Target, a DUF1488 family protein from Paraburkholderia: MFDVPLLHIEDDVLFSYQIGGRVHQIQVTAQCLSAIFRSDGSQEGNEISVRENAEQILRVASDKVMRGALSPVRVNATDF

Starting binder, a nanobody of 112 residues: EVQLVESGGGLVQAGGSLRLSCVASGITSDLDFMAWYRQPPGNERDWVATIKGDKTSYADSVKGRFTVSRDNAKNTLYLQMNSLEPEDTATYYCWDLDRAIWGQGTLVTVSS

In silico complex, binder last:
């Protein structure tokens, strides 16, 4: 179960996660939530979308970190 | 070691105001990406407010009533709570996103 605390800034959802032994900030953009995960745009809907799709989100974030991305690591619609 | 300590909680009547503080100790750089959460009795911990740089965001249930702010000269995060309602009763926690640490919580009880 993906149980990480989630924050909202504007319509994006953010959280901290350990990747490769380091803590990174992961930012899931509003466009990604709407276009890819089909969120209804509400705060609750956006949180559900992140928790239900955590595996895909973390795979994108991890790939970006391995390529040298710095925090916040953005997960955009274009990453899918 | 970095610690966050919340204070300012207490008992208040509906319609009243409280200001919560979250003081960071053991830090060598400014607070930046911070949030407030709350956990009502017997319920899940819910997001309340976020501050990053100059940007703030609020849960719909608190918009217009709560204001988050930060004073980096004092390494302190604030939550000003106005027009309190019984549904605001909860333990309030600060969260440092960059450091991934929680405070210990401060209890707010709003009586009708």
């Amino acid at each position: 179960m993906f149980d990480v605390p989630l924050l909202h800034i504007e319509d994006d959802v953010l959280f901290s996660y350990q990747i490769g032994g380091r803590v990174h900030q992961i930012q899931v953009t509003a466009q990604c939530l709407s276009a890819i995960f089909r969120s209804d745009g509400s705060q609750e809907g956006n949180e559900i979308s992140v928790r239900e799709n955590a595996e895909q989100i973390l795979r994108v974030a991890s790939d970006k970190v391995m390529r040298g991305a710095l925090s916040p690591v953005r997960v955009n619609a274009t990453d899918f | 070691e970095v610690q966050l300590v919340e204070s300012g909680g207490g008992l208040v009547q509906a319609g009243g105001s409280l200001r919560l503080s979250c003081v960071a100790s053991g830090i060598t750089s400014d607070l930046d990406f911070m949030a407030w959460y709350r956990q009502p009795p017997g319920n899940e911990r819910d997001w309340v407010a976020t501050i990053k740089g100059d940007k703030t965001s609020y849960a719909d249930s608190v918009k217009g009533r709560f204001t988050v702010s930060r004073d980096n000269a004092k390494n302190t995060l604030y939550l000003q709570m106005n027009s309190l309602e019984p549904e605001d009763t909860a333990t309030y926690y600060c969260w440092d996103l960059d450091r991934a640490i929680w405070g210990q919580g401060t209890l707010v009880t709003v009586s009708s």

The site centers on the target's strand residues Leu6 to Ile9, Leu14 to Ser16, Val23 and Gln25. Pro5 and Glu10 lie in adjoining loops, and Gln43 and Glu47 in a helix. The structures and binding outcomes described here all come from computation, and none has been measured. Residues are numbered sequentially along each chain, without an antibody numbering scheme.

In the starting complex, the nanobody's Ala35, Trp47, Trp95 and Leu97 gather around the target's Leu7, while its Tyr37, Trp95 and Trp102 lie against Pro5. Binder residues Tyr37, Thr50 and Ser57 hydrogen-bond to the target backbone at Leu6, His8 and Glu10, respectively. Each mutant is built on the running best and compared with it, beginning with this design.

The mutant p.Ser57Leu/p.Ala59Asn ranks far worse. Both swaps are in the binder's CDR2, where Ser57 bonds to the backbone of the target's Glu10 and Ala59 only grazes its Gln43. The mutant has no reliable pose from which to read new contacts. Leucine lacks serine's hydroxyl, which is a plausible cause, but the two swaps share the result.

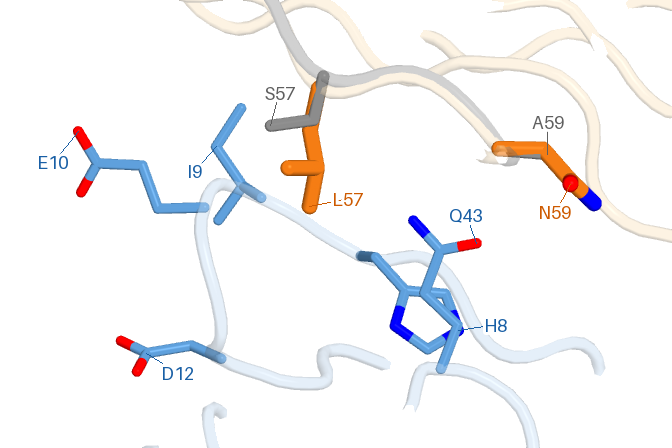
The p.Ser57Leu/p.Ala59Asn mutant laid onto the earlier pose near target His8, Ile9, Glu10 and Gln43, with old side chains gray, new ones orange and target residues blue. Only one of the repeated predictions is pictured each time, with dashes for its possible hydrogen bonds; the text counts only contacts that most of the models share.

With p.Leu97Gly, in CDR3, the ranking is essentially unchanged, and the starting design stays. Leu97 rests against the target's Leu7, Phe15, Ser16 and Gln25. Glycine gives up that packing but keeps the backbone hydrogen bond to Ser16, which needs no side chain. Meanwhile the binder's Phe33 and Lys52 reach Gln25, and Lys52 also meets Leu14, perhaps making up for the loss.

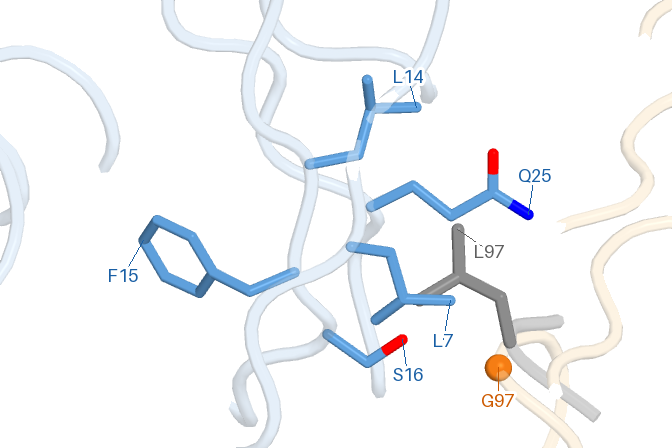
The p.Leu97Gly swap beside target Leu7, Leu14, Phe15, Ser16 and Gln25.

The swap p.Ala35Ser is predicted to destabilize the complex greatly. Ala35, in CDR1, sets its methyl group against the target's Leu7, and with serine there the binder cannot be placed with confidence. The likely problem is that a leucine offers the added hydroxyl no hydrogen-bond partner.

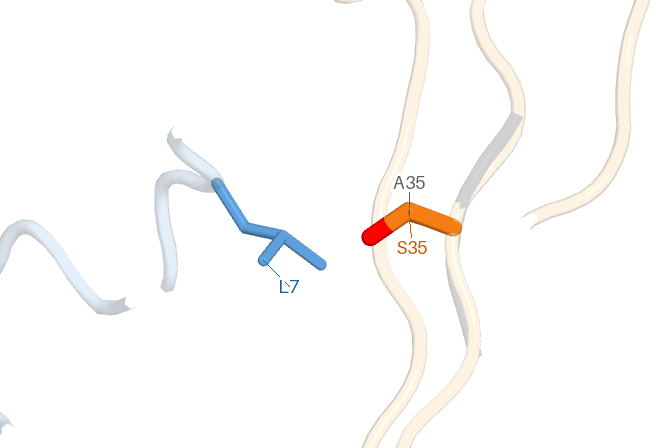
The p.Ala35Ser mutant laid onto the earlier pose, next to target Leu7.

At the same position, p.Ala35Trp is far inferior by the score. Again no dependable pose replaces the one in which alanine touches Leu7. Tryptophan is largely nonpolar but very bulky, so the two results together suggest a tight, greasy space that suits a methyl group.

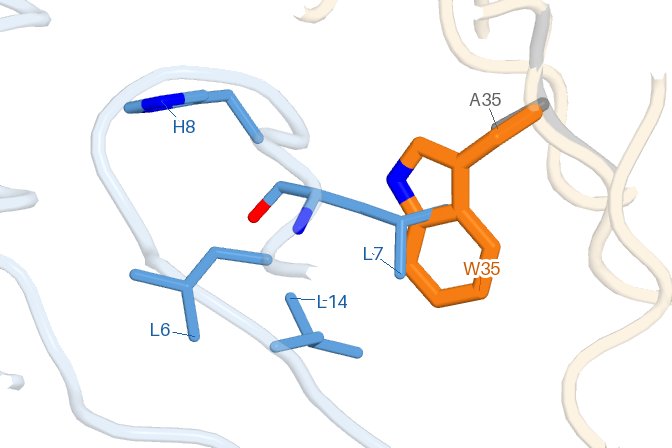
The p.Ala35Trp mutant laid onto the earlier pose among target Leu6, Leu7, His8 and Leu14.

Combining swaps in p.Ala35Ser/p.Trp95Lys gives a mutant that ranks much worse. The binder's Trp95, in CDR3, spans the target's Pro5 and Leu7, and lysine would bring a charge to that nonpolar surface. The docking becomes uncertain, but since Ser35 has that effect alone, we learn little about the lysine.

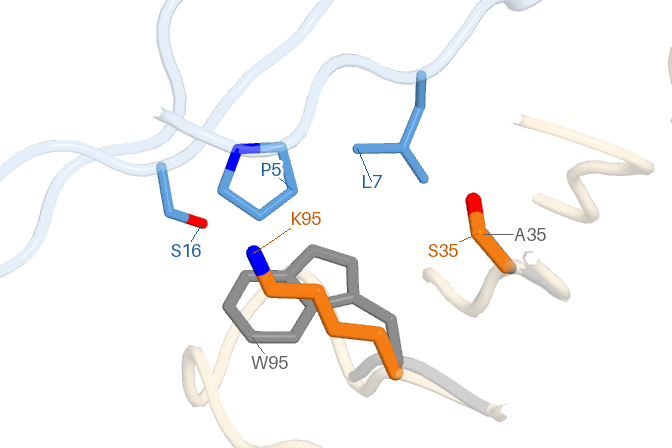
The p.Ala35Ser/p.Trp95Lys mutant laid onto the earlier pose near target Pro5, Leu7 and Ser16.

On its own, p.Trp95Ala brings a large predicted destabilization. Alanine is too short to cover Pro5 and Leu7 as the indole ring does, and no trustworthy pose emerges. Aromatic faces sit well against proline rings, so the broad surface is probably what matters, although Trp95 may also help shape CDR3.

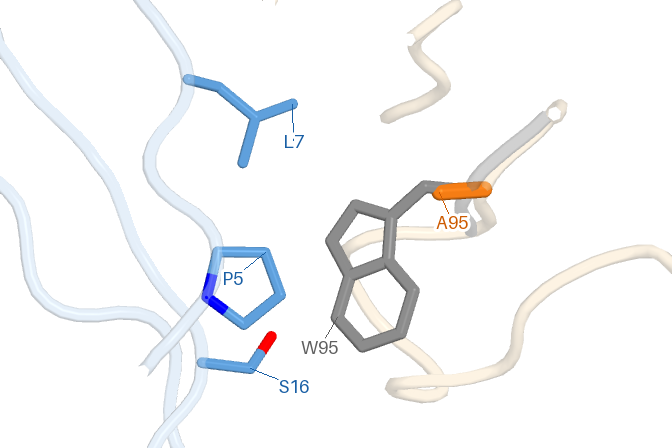
The p.Trp95Ala mutant laid onto the earlier pose, facing target Pro5, Leu7 and Ser16.

By the score, p.Ala59Gly/p.Leu97Tyr is greatly inferior. Glycine removes the methyl near the target's Gln43 and can loosen the binder's backbone, while tyrosine puts a hydroxyl-tipped ring where Leu97 meets Leu7, Phe15, Ser16 and Gln25. The resulting pose is too uncertain to interpret, and either swap could be responsible.

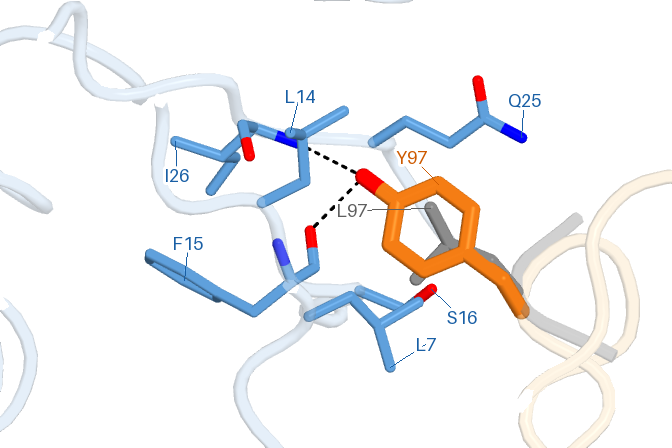
The p.Leu97Tyr swap with target Leu7, Leu14, Phe15, Ser16, Gln25 and Ile26.

The single swap p.Ser57Ile ranks far below the running best. Isoleucine's side chain cannot reproduce serine's hydrogen bond to the target backbone at Glu10, and the model finds no convincing placement. Exposed backbone needs a polar partner, so a branched hydrocarbon probably both crowds it and leaves it unsatisfied.

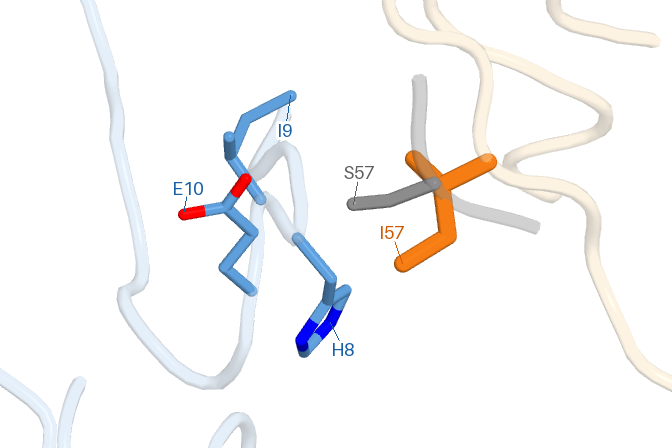
The p.Ser57Ile swap alongside target His8, Ile9 and Glu10.

Back in CDR3, p.Leu97Phe is predicted to stabilize the complex and becomes the running best. The ring keeps leucine's packing against the target's Leu7, Phe15, Ser16 and Gln25 and extends it to Leu14, while the binder's Lys52 settles against Ile9. The backbone bond to Ser16 is lost, but wider nonpolar coverage appears to outweigh it. There is evidently room here for an aromatic ring.

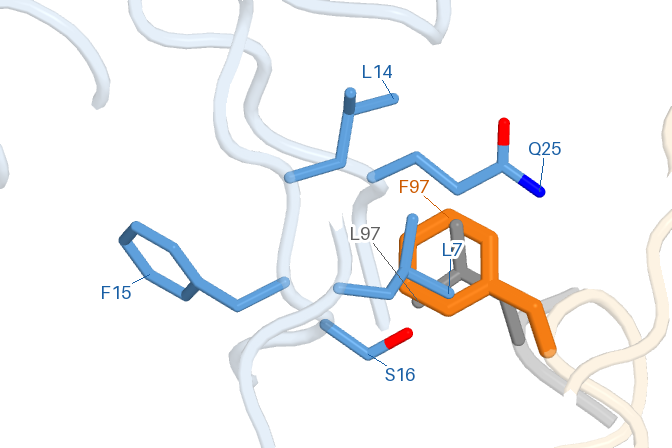
The p.Leu97Phe swap amid target Leu7, Leu14, Phe15, Ser16 and Gln25.

On this new background, p.Lys55Arg ranks about level and is not kept. Lysine at this CDR2 position only brushes the target's Ile9 and Glu10, and arginine does the same. Exchanging one long, positive side chain for another seems to matter little at the rim.

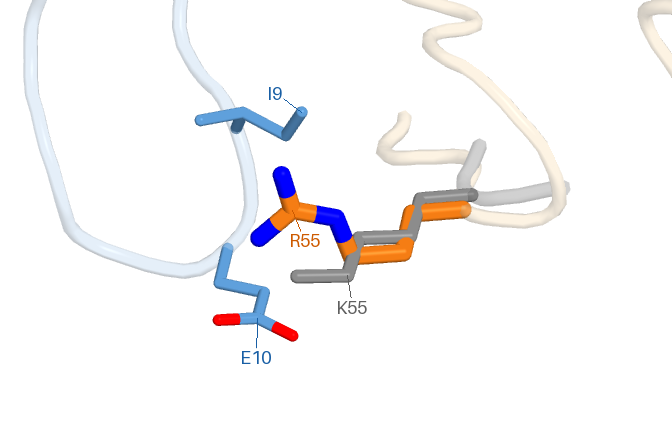
The p.Lys55Arg swap near target Ile9 and Glu10.

The mutant p.Asp98Asn is superior by the score, so Asn98 joins Phe97 in the running best. Both aspartate and asparagine hydrogen-bond from CDR3 to the target's Gln25, so the contacts do not explain the gain. Removing a negative charge may help against this somewhat acidic target, or a neutral amide may be easier to bury.

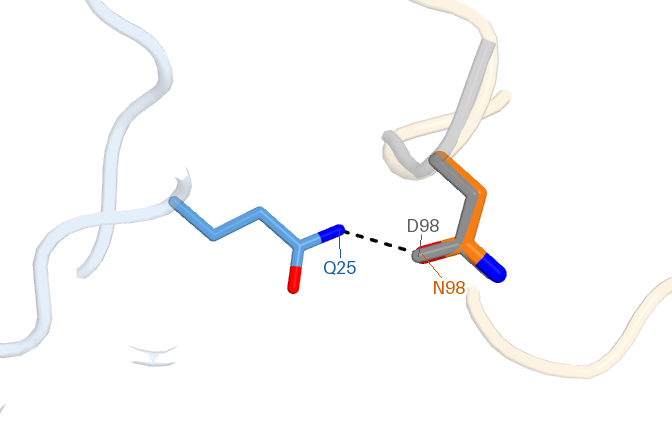
The p.Asp98Asn swap next to target Gln25.

In CDR2, p.Thr50Asn/p.Ser57Thr ranks worse. Asn50 retains threonine's bond to the target backbone at His8 and adds contact with Leu7. Thr57 leans on His8 and bonds to its backbone, leaving serine's partner, Glu10. Elsewhere, the binder's Ala35 and Trp95 gain contact with Leu7, Trp47 loses Leu7 and gains Gln43, and Phe33 loses Leu14. The missing Glu10 bond fits the earlier results at position 57, although neither swap is isolated here.

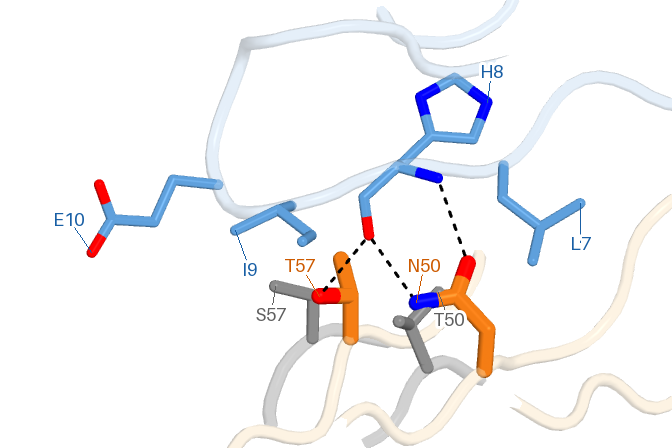
The p.Thr50Asn/p.Ser57Thr swaps along target Leu7, His8, Ile9 and Glu10.

The model predicts that p.Phe97Asn destabilizes the complex. Asparagine still touches the target's Leu7 and bonds to Ser16 through both backbone and side chain, but it surrenders the ring's packing on Leu14, Phe15, Ser16 and Gln25. The binder's Trp47 also loses Leu7, while Ala35, Lys55 and Ser57 gain contacts with Leu7, Glu10 and His8, respectively. In this setting, the new contacts apparently do not repay the lost packing.

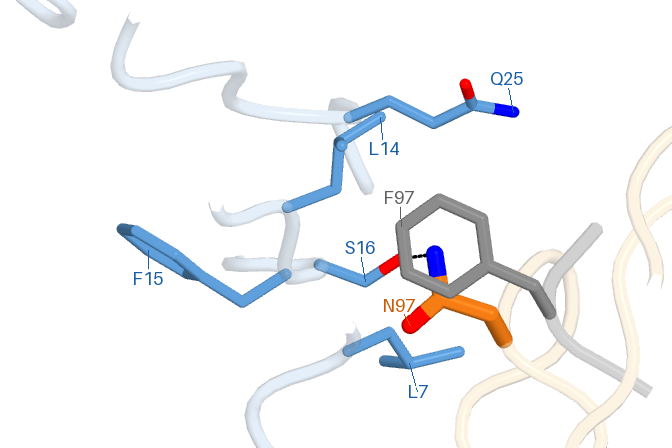
The p.Phe97Asn swap with target Leu7, Leu14, Phe15, Ser16 and Gln25.

For p.Lys55His/p.Ser57Val, the ranking is much worse. Histidine replaces a lysine that only skims the target's Ile9 and Glu10, and valine removes the hydroxyl that reaches the Glu10 backbone. No credible pose remains. Valine is the likelier cause, given its resemblance to isoleucine, but histidine is not tested alone.

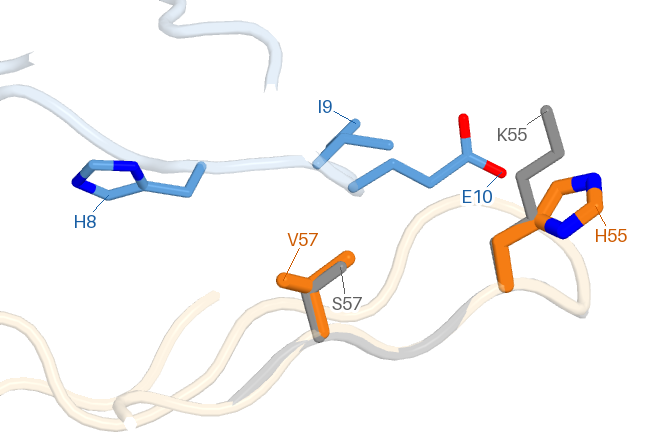
The p.Lys55His/p.Ser57Val mutant laid onto the earlier pose by target His8, Ile9 and Glu10.

In CDR1, p.Phe33Asn proves far inferior by the score. In the running best, Phe33 covers the target's Leu7, Ile9 and Leu14, a wholly nonpolar patch, and with asparagine the binder's position is unresolved. A polar amide would probably shed its water there without finding hydrogen bonds in return.

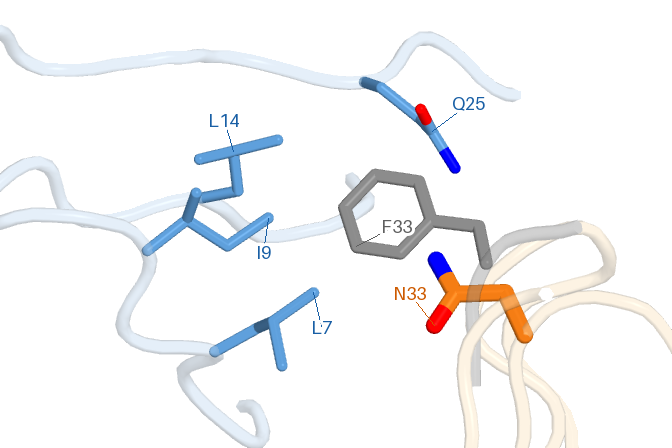
The p.Phe33Asn swap opposite target Leu7, Ile9, Leu14 and Gln25.

The double mutant p.Phe33Val/p.Phe97Asn ranks better, and both swaps enter the running best. Val33 keeps only Leu7 of the target residues that Phe33 covers. Asn97 gives up most of the ring's packing but touches Leu7, bonds to Ser16 through backbone and side chain, and now bonds to Gln25, which the binder's Asn98 releases. The binder's Ala35, Tyr37 and Lys52 gain packing on Leu7, Pro5 and Leu14, respectively.

Since Asn97 ranks worse with Phe33 in place, it is Val33 that turns the result around. A smaller side chain that is still nonpolar may let the surfaces settle so that Asn97 reaches both polar partners. Whether valine would also help alongside Phe97 is untested.

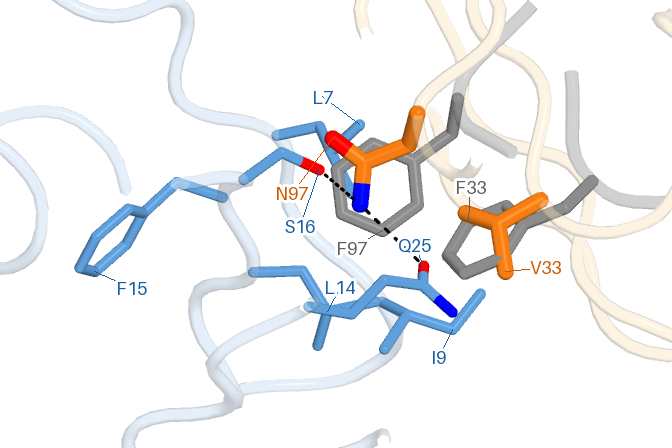
The p.Phe33Val/p.Phe97Asn swaps with target Leu7, Ile9, Leu14, Phe15, Ser16 and Gln25.

The swap p.Arg99Asn makes no real difference by the score and is set aside. Neither side chain at this CDR3 position holds a lasting contact with the target, which probably explains the indifference. The binder's Val33 picks up Leu14 and its Thr50 picks up Leu7, without a clear predicted benefit.

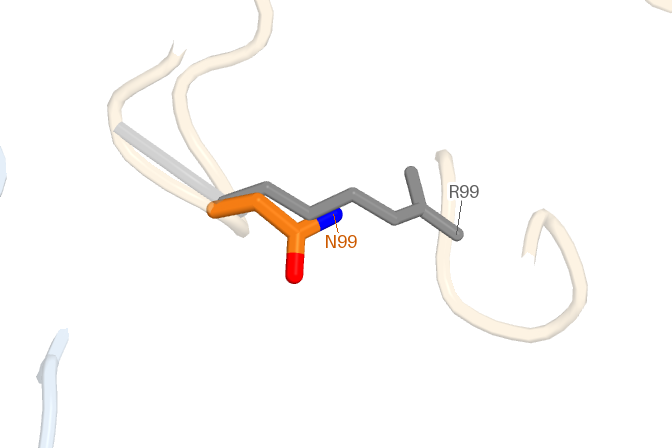
The p.Arg99Asn swap, with no target residue close enough to be drawn.

One position along, p.Ala100Glu is predicted to destabilize the complex severely. Ala100 lies against the target's Val23, and glutamate leaves the binder without a well-defined pose. A longer, charged side chain is presumably a poor match for that small nonpolar contact.

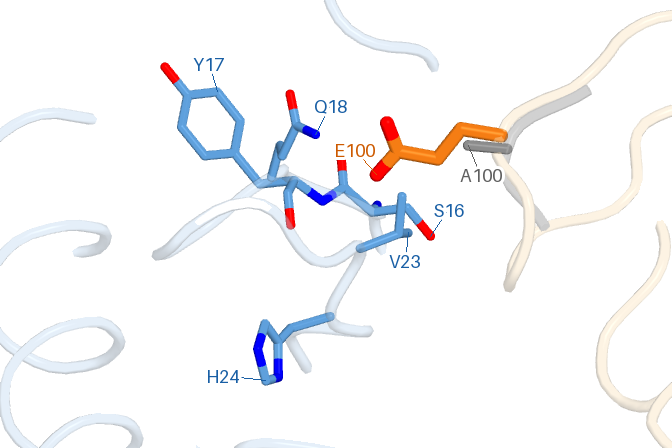
The p.Ala100Glu mutant laid onto the earlier pose near target Ser16, Tyr17, Gln18, Val23 and His24.

The overall best is therefore p.Phe33Val/p.Leu97Asn/p.Asp98Asn, named relative to the starting design. It ranks far better than the start, and its interface is predicted with confidence.

Final sequence: EVQLVESGGGLVQAGGSLRLSCVASGITSDLDVMAWYRQPPGNERDWVATIKGDKTSYADSVKGRFTVSRDNAKNTLYLQMNSLEPEDTATYYCWDNNRAIWGQGTLVTVSS

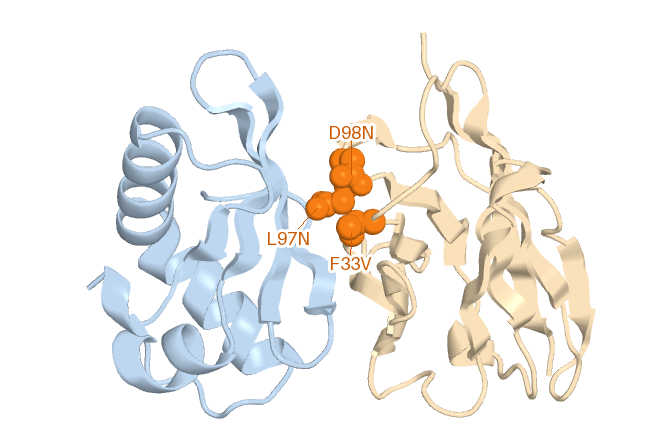
The whole final complex, with the target pale blue, the binder pale orange and the side chains that differ from the start as orange spheres.

Against this target, the predictions favor a nonpolar center around Leu7 and Pro5. The binder supplies it with a small alanine at 35, a broad tryptophan at 95 and a hydrophobic residue at 33, supported by the unvaried framework residues Tyr37, Trp47 and Trp102. Alanine at 100 suits the target's Val23.

Around that center, the favored design meets the target backbone with hydroxyl groups: Tyr37 at Leu6, Thr50 at His8 and Ser57 at Glu10. The binder's Lys52 lies across Ile9 and Leu14, its Lys55 forms a salt bridge with Glu10, and the backbones of its Tyr58 and Asp60 hold Gln43. Position 97 is best chosen together with position 33. With Phe33, a phenylalanine that widens the packing is favored, while the top-ranked pairing is Val33 with an Asn97 that bonds to the target's Ser16 and Gln25. At 98 asparagine is preferred to aspartate, and there is some latitude at 55 and 99.

The predictions argue against a polar residue at binder position 33, added polarity or bulk at 35, trimming the ring at 95, a hydrophobic replacement for Ser57, and glutamate at 100.